# Fitting a helical minibinder to a STAS/SEC14 domain

How does a small protein hold a surface that is part grease and part exposed polar groups? This site on a bacterial STAS/SEC14 domain-containing protein mixes hydrophobic helix faces with lysines, a glutamine and loop backbone. Covering nonpolar atoms usually pays, while taking water away from polar ones carries a cost.

The target sequence: MAGYSVINYKGKEIAYIDYRGLKLEQMLQTLNNAVETAIKRSQEGHPPRPLLINISDAYAVPEFMEKSKEAGKKTRHLTSKSAIVGITGAKKILLQAYNLFTRINTKVFDDEESAKEWLIME

The starting binder, a 65-residue design with four helices: NNRPLTEDEFVKWYKETILEKLKRRYGFDEEVLEVLQDPEFLEELYEDFKDKTEEEAEEEFKEIL

Backbone model:
């Protein structure tokens, strides 16, 4: 299912944002849910956890980019590692700018399996 | 021309036409613009455009502009 969830991969939790098939409003809502969850976890004393983002075939527009930058900056200290799938072509520019603005070093993978393996490495 | 751009042609076109549009649309500052012109970044970017004509590349960039 598209949207925000938590997956258990080989006994480790990964926060999962799946933007595939979502329109802008749903993407913004998904982003907000992820941010609110990360903040709540931190307030409850939980440690940062890995984040996997799938943006394959997702809609990428300036409004989403602006909200993503704000969210990333707000939550960068709440995420231990970040991986993203679906960054090809012109989207590479947006990711590069996002990483600079948020100071997050999001790593690009060709598929979710590779990303999940990397995310659970210590 | 109706053929894929070489890397040199792509980088020139990108710097001359796309970067200014990105600056206006996203408000990128000079630090971001410098990174978007880094040779290693541009080499990786070009890999996704090496089979595309200028027109095809322009259409793809329109999706984020």
């Amino acid at each position: 299912m598209a949207g925000y969830s938590v997956i258990n991969y080989k006994g480790k939790e990964i926060a999962y944002i799946d933007y595939r098939g979502l329109k802008l409003e749903q993407m913004l809502q998904t982003l907000n849910n992820a941010v609110e969850t990360a903040i709540k976890r931190s307030q409850e004393g939980h440690p940062p956890r890995p984040l996997l983002i799938n943006i394959s075939d997702a809609y990428a527009v300036p409004e989403f980019m602006e909200k993503s930058k704000e969210a990333g900056k707000k939550t960068r200290h709440l995420t231990s590692k970040s991986a993203i799938v679906g960054i090809t072509g012109a989207k590479k520019i947006l990711l590069q700018a996002y990483n600079l603005f948020t100071r997050i070093n999001t790593k690009v993978f060709d598929d979710e399996e590779s990303a999940k393996e990397w995310l659970i490495m210590e | 021309n109706n053929r894929p751009l070489t890397e040199d042609e792509f980088v020139k076109w990108y710097k001359e036409t796309i970067l200014e549009k990105l600056k206006r649309r996203y408000g990128f500052d000079e630090e971001v613009l410098e990174v978007l012109q880094d040779p290693e970044f541009l080499e990786e970017l070009y890999e996704d455009f090496k089979d595309k004509t200028e027109e095809e590349a322009e259409e793809e960039f329109k999706e984020i502009l």

All structures and binding effects here are computed, and none is measured. Each mutant is built on the best design so far, the incumbent, and compared with it.

## 1. L36Y + F61L

The binder's Leu36, in helix 2, rests against the target's Ile93 and Gln96, while Phe61, in helix 4, covers target Ala90 and Ile93. What's the likely effect of L36Y + F61L?

A large predicted loss in binding, so the starting design stays. Tyr36 hydrogen-bonds to the backbone of target Ile93 and Ala97, but Leu61 no longer reaches Ile93. Binder Tyr14 also leaves Ile93, and Tyr26 leaves target Pro62 and Met65. The new bonds probably cannot repay the lost packing.

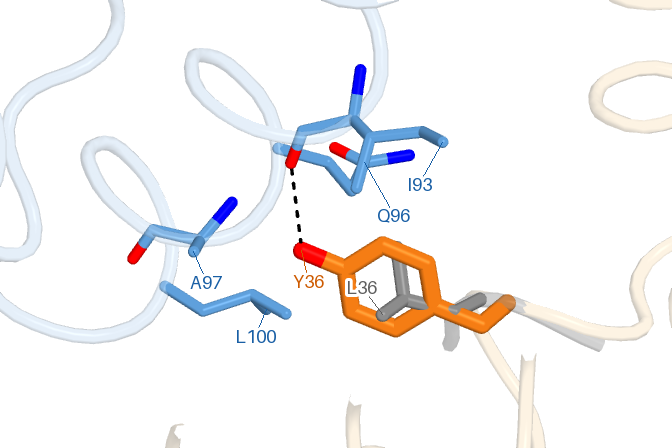
L36Y beside target Ile93, Gln96, Ala97 and Leu100, with the old side chain gray, the new one orange and the target blue. Only one of the repeated predictions is pictured each time, with dashes for its possible hydrogen bonds; the discussion ignores those that don't recur across predictions.

## 2. E63K

Binder Glu63, in helix 4, only grazes target Ala60. Is E63K a gain-of-affinity substitution?

Yes, predicted affinity improves, and this becomes the incumbent. Lys63 merely brushes target Tyr59 and Ala60. Binder Tyr26 picks up target Val61, while binder Glu60 loses its hydrogen bond to the target's Ala90 backbone. These contacts don't explain the gain, though reversing a charge on so acidic a binder may help.

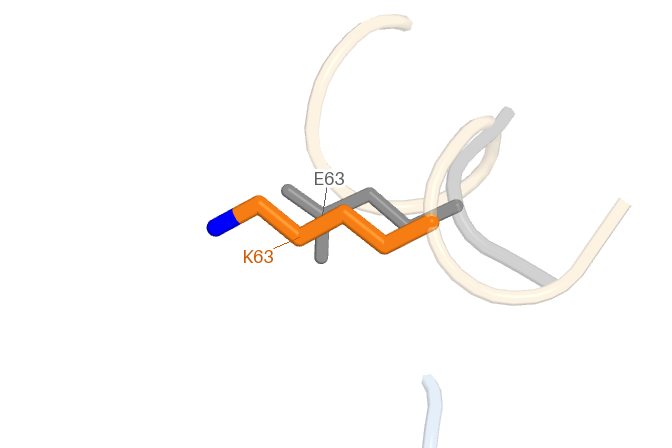
E63K, with no target residue near enough to be drawn.

## 3. F41L + E60I

Binder Phe41, in helix 3, spans target Lys92, Ile93 and Gln96, and Glu60, in helix 4, now hardly meets Ala90. Would F41L + E60I tighten or loosen the grip?

Loosen it, the prediction says, and both changes are dropped. Leu41 keeps Lys92 and Gln96 but misses Ile93, and Ile60 adds no real contact. Losing the ring's broad cover is a plausible cause.

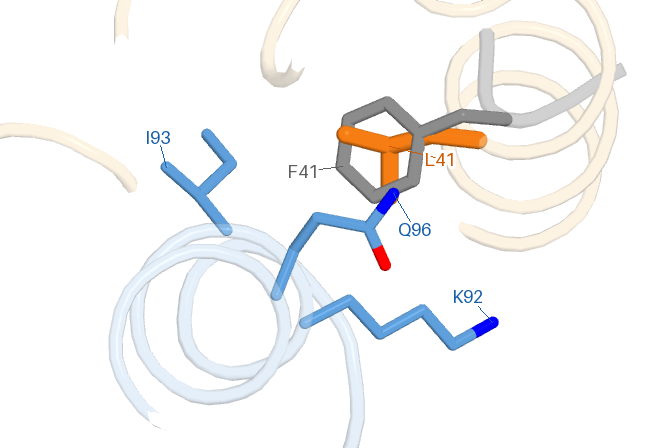
F41L with target Lys92, Ile93 and Gln96.

## 4. F49Y

Binder Phe49, in helix 3, lies against target Gly89. If we swap in F49Y, does the binder hold on any differently?

Not really: modelled binding is about the same, so Phe49 stays. Tyrosine keeps the Gly89 contact and adds a hydrogen bond to the target's Ala90 backbone. That bond may only replace those the partners made with water.

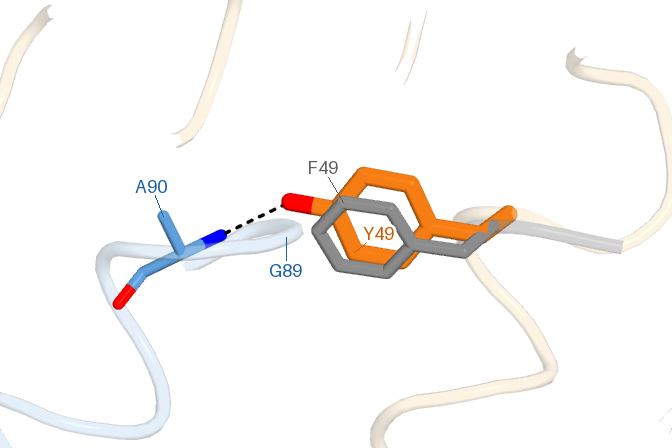
F49Y with target Gly89 and Ala90.

## 5. V35S + E60D

Binder Val35, in helix 2, touches target Gln96 and Leu100, while Glu60 still only skims Ala90. What should we expect from V35S + E60D?

A predicted gain in binding, and both changes are carried forward. Ser35 gives up Leu100 but hydrogen-bonds to Gln96, and Asp60 bonds to the Ala90 backbone. Ala90 lies at the start of a target helix, where free backbone NH groups often welcome a short carboxylate. Either change could be responsible.

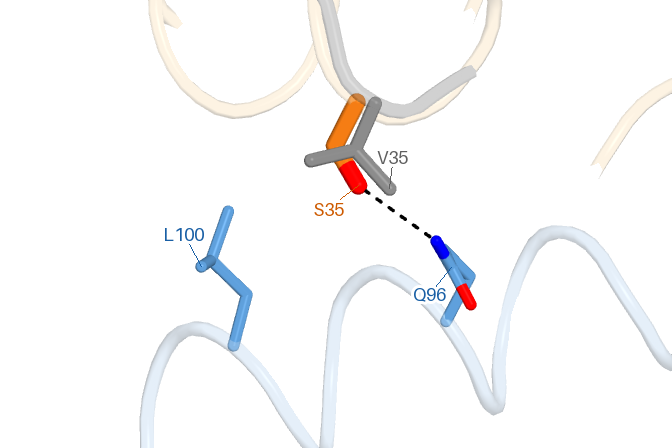
V35S with target Gln96 and Leu100.

## 6. R25V + I64L

Binder Arg25, in helix 1, leans on target Pro62, and Ile64, in helix 4, sits against Ala90 and Leu94. Does R25V + I64L raise affinity?

No, computed affinity is essentially unchanged, and the incumbent stays. Val25 still meets Pro62, which suggests that arginine's charge is dispensable. Leu64 keeps isoleucine's partners and adds target Tyr59, a similar side chain apparently doing a similar job.

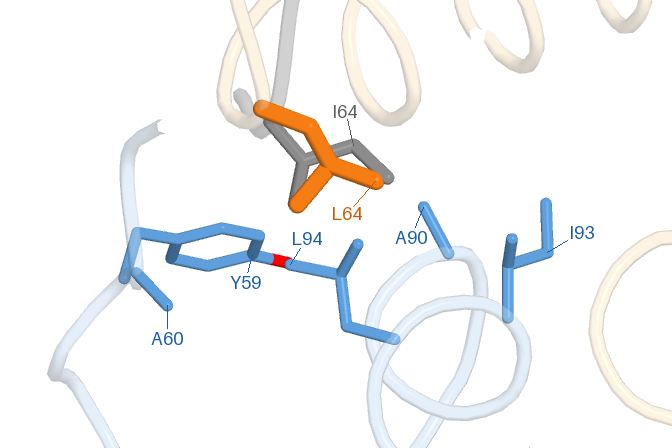
I64L with target Tyr59, Ala60, Ala90, Ile93 and Leu94.

## 7. L22A + S35V

Binder Leu22, in helix 1, contacts target Ile93, and Ser35 bonds to Gln96. Would L22A + S35V tighten or loosen the grip?

Neither, in the model, so neither change is kept. Ala22 hardly reaches Ile93, but binder Ile64 now does, perhaps compensating. Val35 trades the hydrogen bond for its former packing against Gln96 and Leu100. Unless the two changes cancel, position 35 accepts either chemistry.

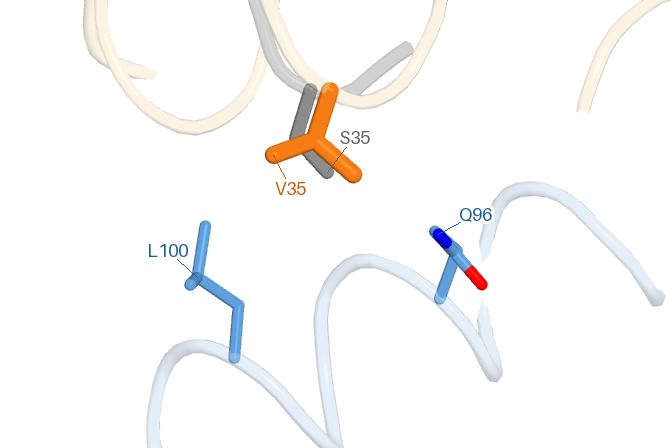
S35V with target Gln96 and Leu100.

## 8. D48Y + I64W

Binder Asp48, in helix 3, hydrogen-bonds to the target's Gly89 backbone and forms a salt bridge with Lys92. Ile64 covers target Ala90 and Leu94. With D48Y + I64W, does the binder hold on any differently?

Yes, its predicted hold is far weaker, and the mutant is set aside. Tyr48 lies against target Thr88, Gly89 and Lys92 but makes neither polar link. Trp64 leaves Leu94 and spreads toward Ala58, Tyr59 and Lys91, while binder Glu44 loses its backbone hydrogen bond to Lys92. Broader contact seems a poor substitute for well-matched chemistry.

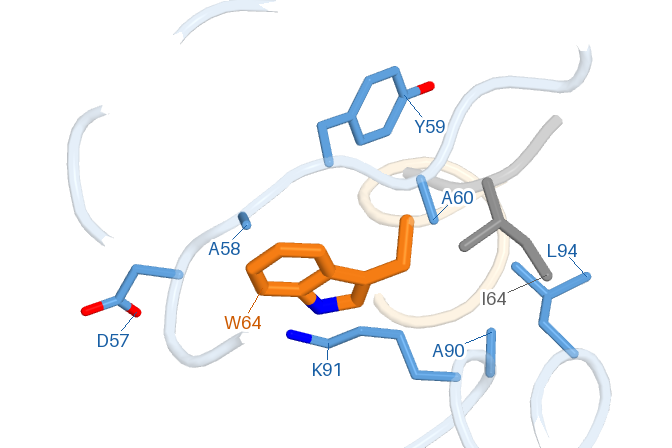
I64W with target residues including Ala58, Tyr59, Ala90, Lys91 and Leu94.

## 9. D60T

Binder Asp60 hydrogen-bonds to the backbone of target Ala90. What's the likely effect of D60T?

A loss in predicted binding, so Asp60 remains. Threonine scarcely reaches Ala90, and binder Tyr26 also loses a hydrogen bond to the target's Ala60 backbone. This single change shows that aspartate is favored over threonine here, probably because its carboxylate has the reach and charge to engage the backbone.

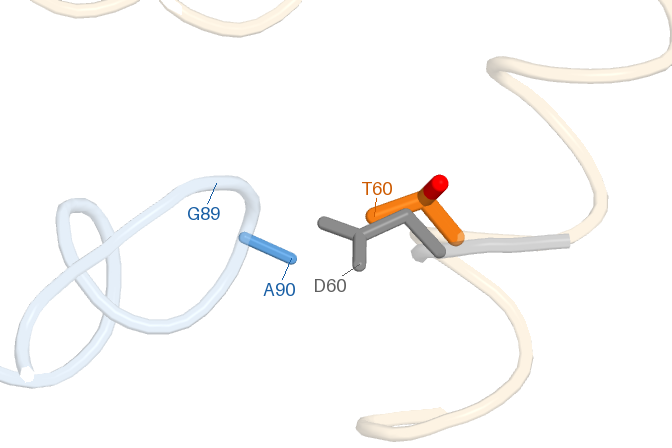
D60T with target Gly89 and Ala90.

## 10. R25Y + F61Y

Binder Arg25 rests on target Pro62, and Phe61 on Ala90 and Ile93. Is R25Y + F61Y a gain-of-affinity pair?

No, it reduces computed affinity and is discarded. Tyr25 makes only glancing contact with Pro62, while Tyr61 loses Ile93 and barely meets Ala90. A hydroxyl may be hard to accommodate in the nonpolar space around position 61, though either tyrosine could be at fault.

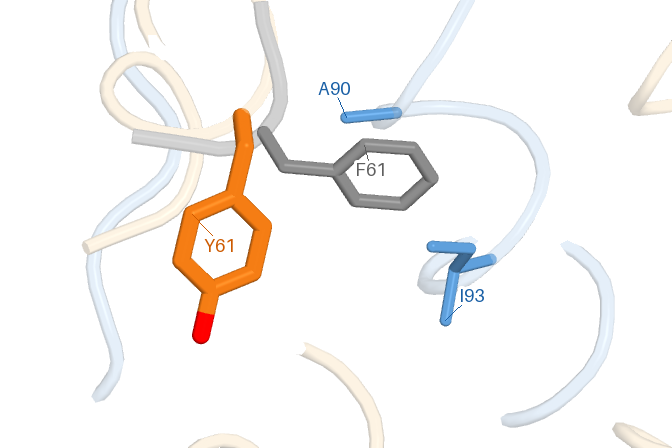
F61Y with target Ala90 and Ile93.

## 11. F41T + D48P

Binder Phe41 covers target Lys92, Ile93 and Gln96, while Asp48 ties down Gly89 and Lys92. Would F41T + D48P tighten or loosen the grip?

It is expected to loosen it, so the incumbent stands. Thr41 hydrogen-bonds to Gln96 but abandons Lys92 and Ile93, and binder Phe61 slips off Ile93 too. Pro48 touches Gly89 and Lys92 without the hydrogen bond or salt bridge. Proline may also strain helix 3.

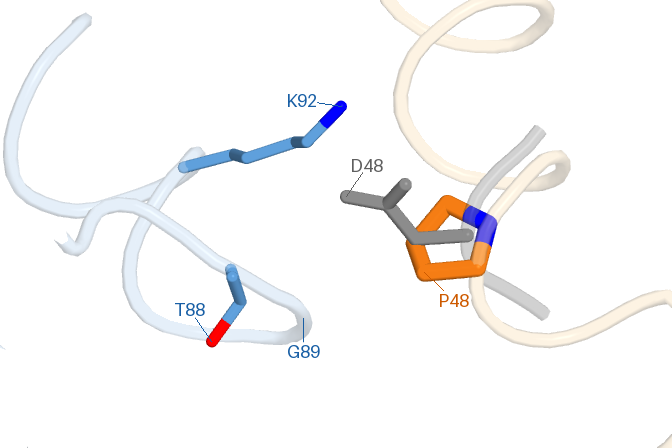
D48P with target Thr88, Gly89 and Lys92.

## 12. L22A + V32T

Binder Leu22 touches target Ile93, and Val32, in helix 2, meets Ala97 and Leu100. If we swap in L22A + V32T, does the hold change?

Yes, the binder is predicted to hold on better, and this is the new incumbent. Ala22 again withdraws from Ile93 as binder Ile64 gains that contact. Thr32 keeps Ala97 and releases Leu100. The contacts offer no clear reason for the gain. L22A was neutral alongside S35V, which hints at a role for Thr32 without isolating it.

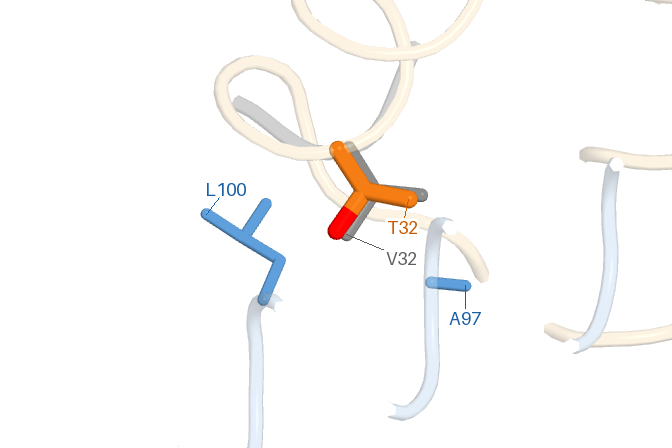
V32T with target Ala97 and Leu100.

## 13. Y26I + F41G

Binder Tyr26, in helix 1, covers target Pro62, Met65 and Leu94 and hydrogen-bonds to the Ala60 backbone. Phe41 spans target Lys92, Ile93 and Gln96. What's the likely effect of Y26I + F41G?

A steep fall in predicted binding, and neither change survives. Ile26 only brushes Leu94, Gly41 makes no lasting contact, and binder Arg25 comes off Pro62. Removing both rings probably uncovers two separate patches, and glycine may weaken its helix as well.

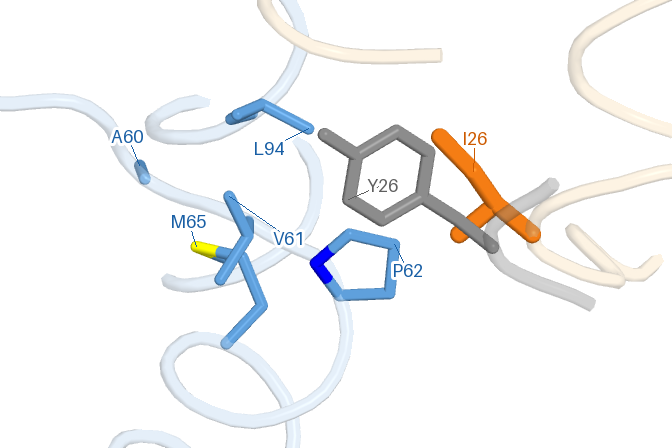
Y26I with target Ala60, Val61, Pro62, Met65 and Leu94.

## 14. R25M + L36H

Binder Arg25 sits on target Pro62, and Leu36 on Ile93 and Gln96. Does R25M + L36H improve affinity?

No, modelled affinity stays about level, and the incumbent is retained. Met25 keeps Pro62, and His36 keeps Ile93 while losing Gln96. Binder Glu31 gains a salt bridge to target Arg103, with no evident net benefit. Both substitutions may be tolerated because the hydrophobic contacts persist.

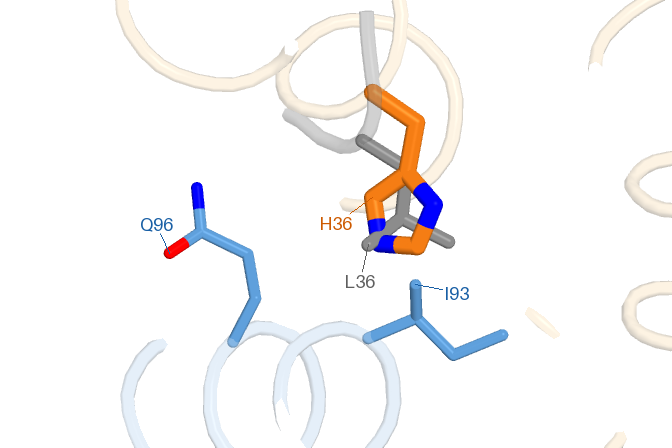
L36H with target Ile93 and Gln96.

## 15. F61L + I64Y

Binder Phe61 and Ile64 both contact target Ala90 and Ile93, and Ile64 also reaches Leu94. Would F61L + I64Y tighten or loosen the grip?

Loosen it, by prediction, so both original residues stay. Tyr64 extends to target Tyr59, Ala60 and Lys91, but neither new side chain touches Ile93. Binder Asp60 also loses its bond to Ala90. Contacts around the rim apparently cannot replace those at the center.

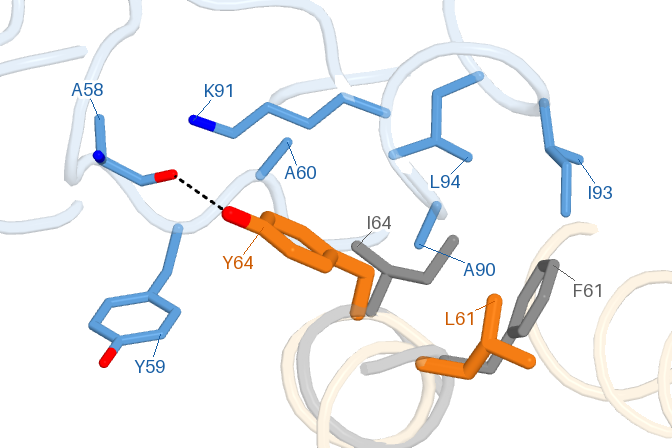
I64Y and F61L with target residues including Tyr59, Ala90, Lys91, Ile93 and Leu94.

## 16. E44R + F49W

In helix 3, binder Glu44 makes a backbone hydrogen bond to target Lys92, and Phe49 lies against Gly89. Does the E44R + F49W variant hold on any differently?

Yes, it loses some hold in the model and is not kept. Arg44 retains the backbone bond and adds a hydrogen bond to target Gln96, while Trp49 gains Ala90. The contacts alone don't account for the decline. Positive charge near Lys92 or crowding by tryptophan might.

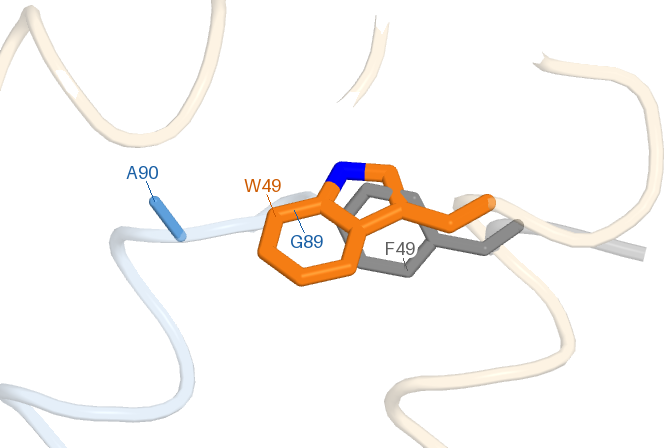
F49W with target Gly89 and Ala90.

## 17. Y14F + F61I

Binder Tyr14, in helix 1, touches target Ile93, and Phe61 covers Ala90 and Ile93. What should we expect from Y14F + F61I?

A predicted loss in binding, leaving the incumbent in place. Phe14 still meets Ile93, but Ile61 reaches only Ala90. Every replacement for Phe61 loses Ile93, which suggests that the plain ring fits best, although each comes paired with another change.

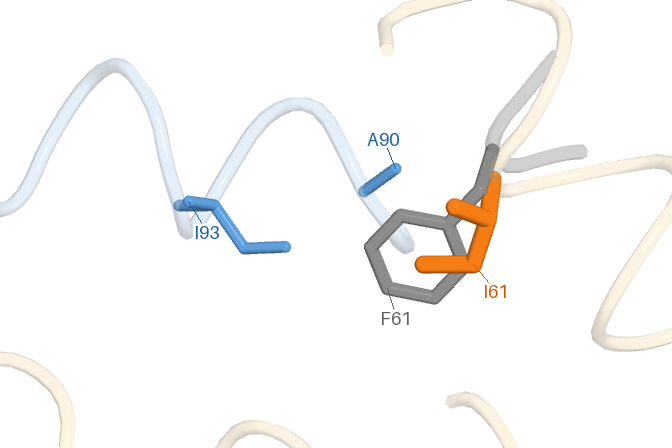
F61I with target Ala90 and Ile93.

## What this target wants

The best design is mutant 12, carrying L22A + V32T + V35S + E60D + E63K. It is predicted to bind far better than the start, with a confidently modelled interface.

Its sequence: NNRPLTEDEFVKWYKETILEKAKRRYGFDEETLESLQDPEFLEELYEDFKDKTEEEAEEDFKKIL

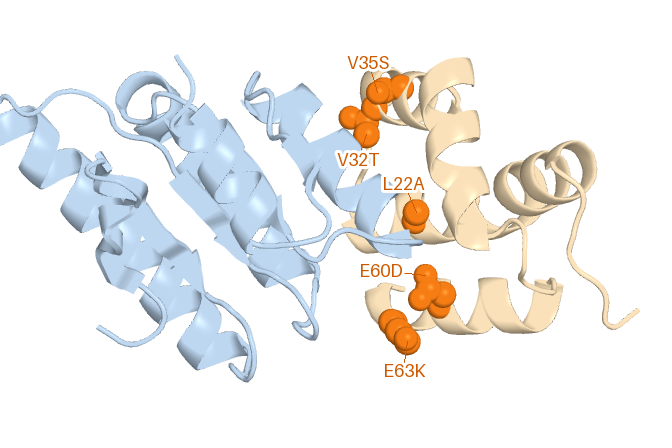
The whole final complex, with the target pale blue, the binder pale orange and the side chains that differ from the start as orange spheres.

The predictions favor a hydrophobic collar around target Ile93, built from binder Tyr14, Leu36, Phe41, Leu45, Phe61 and Ile64. They point to phenylalanine at 41 and 61 and a medium aliphatic side chain at 64. Binder Tyr26 covers the neighboring patch of target Pro62, Met65 and Leu94. Most of this evidence comes from paired changes, so individual contributions remain uncertain.

Beside that collar, the models favor short acidic side chains: binder Asp48 for the target's Gly89 backbone and Lys92, and Asp60 for the Ala90 backbone. Binder positions 22, 25, 32 and 35 look more permissive, 49 takes phenylalanine or tyrosine, and lysine is preferred to glutamate at 63.

The predictions argue against shrinking the rings at 26, 41 and 61, putting a bulky aromatic at 64, or giving up either aspartate. Extra hydrogen bonds and wider contact bring no predicted gain when they cost cover on Ile93.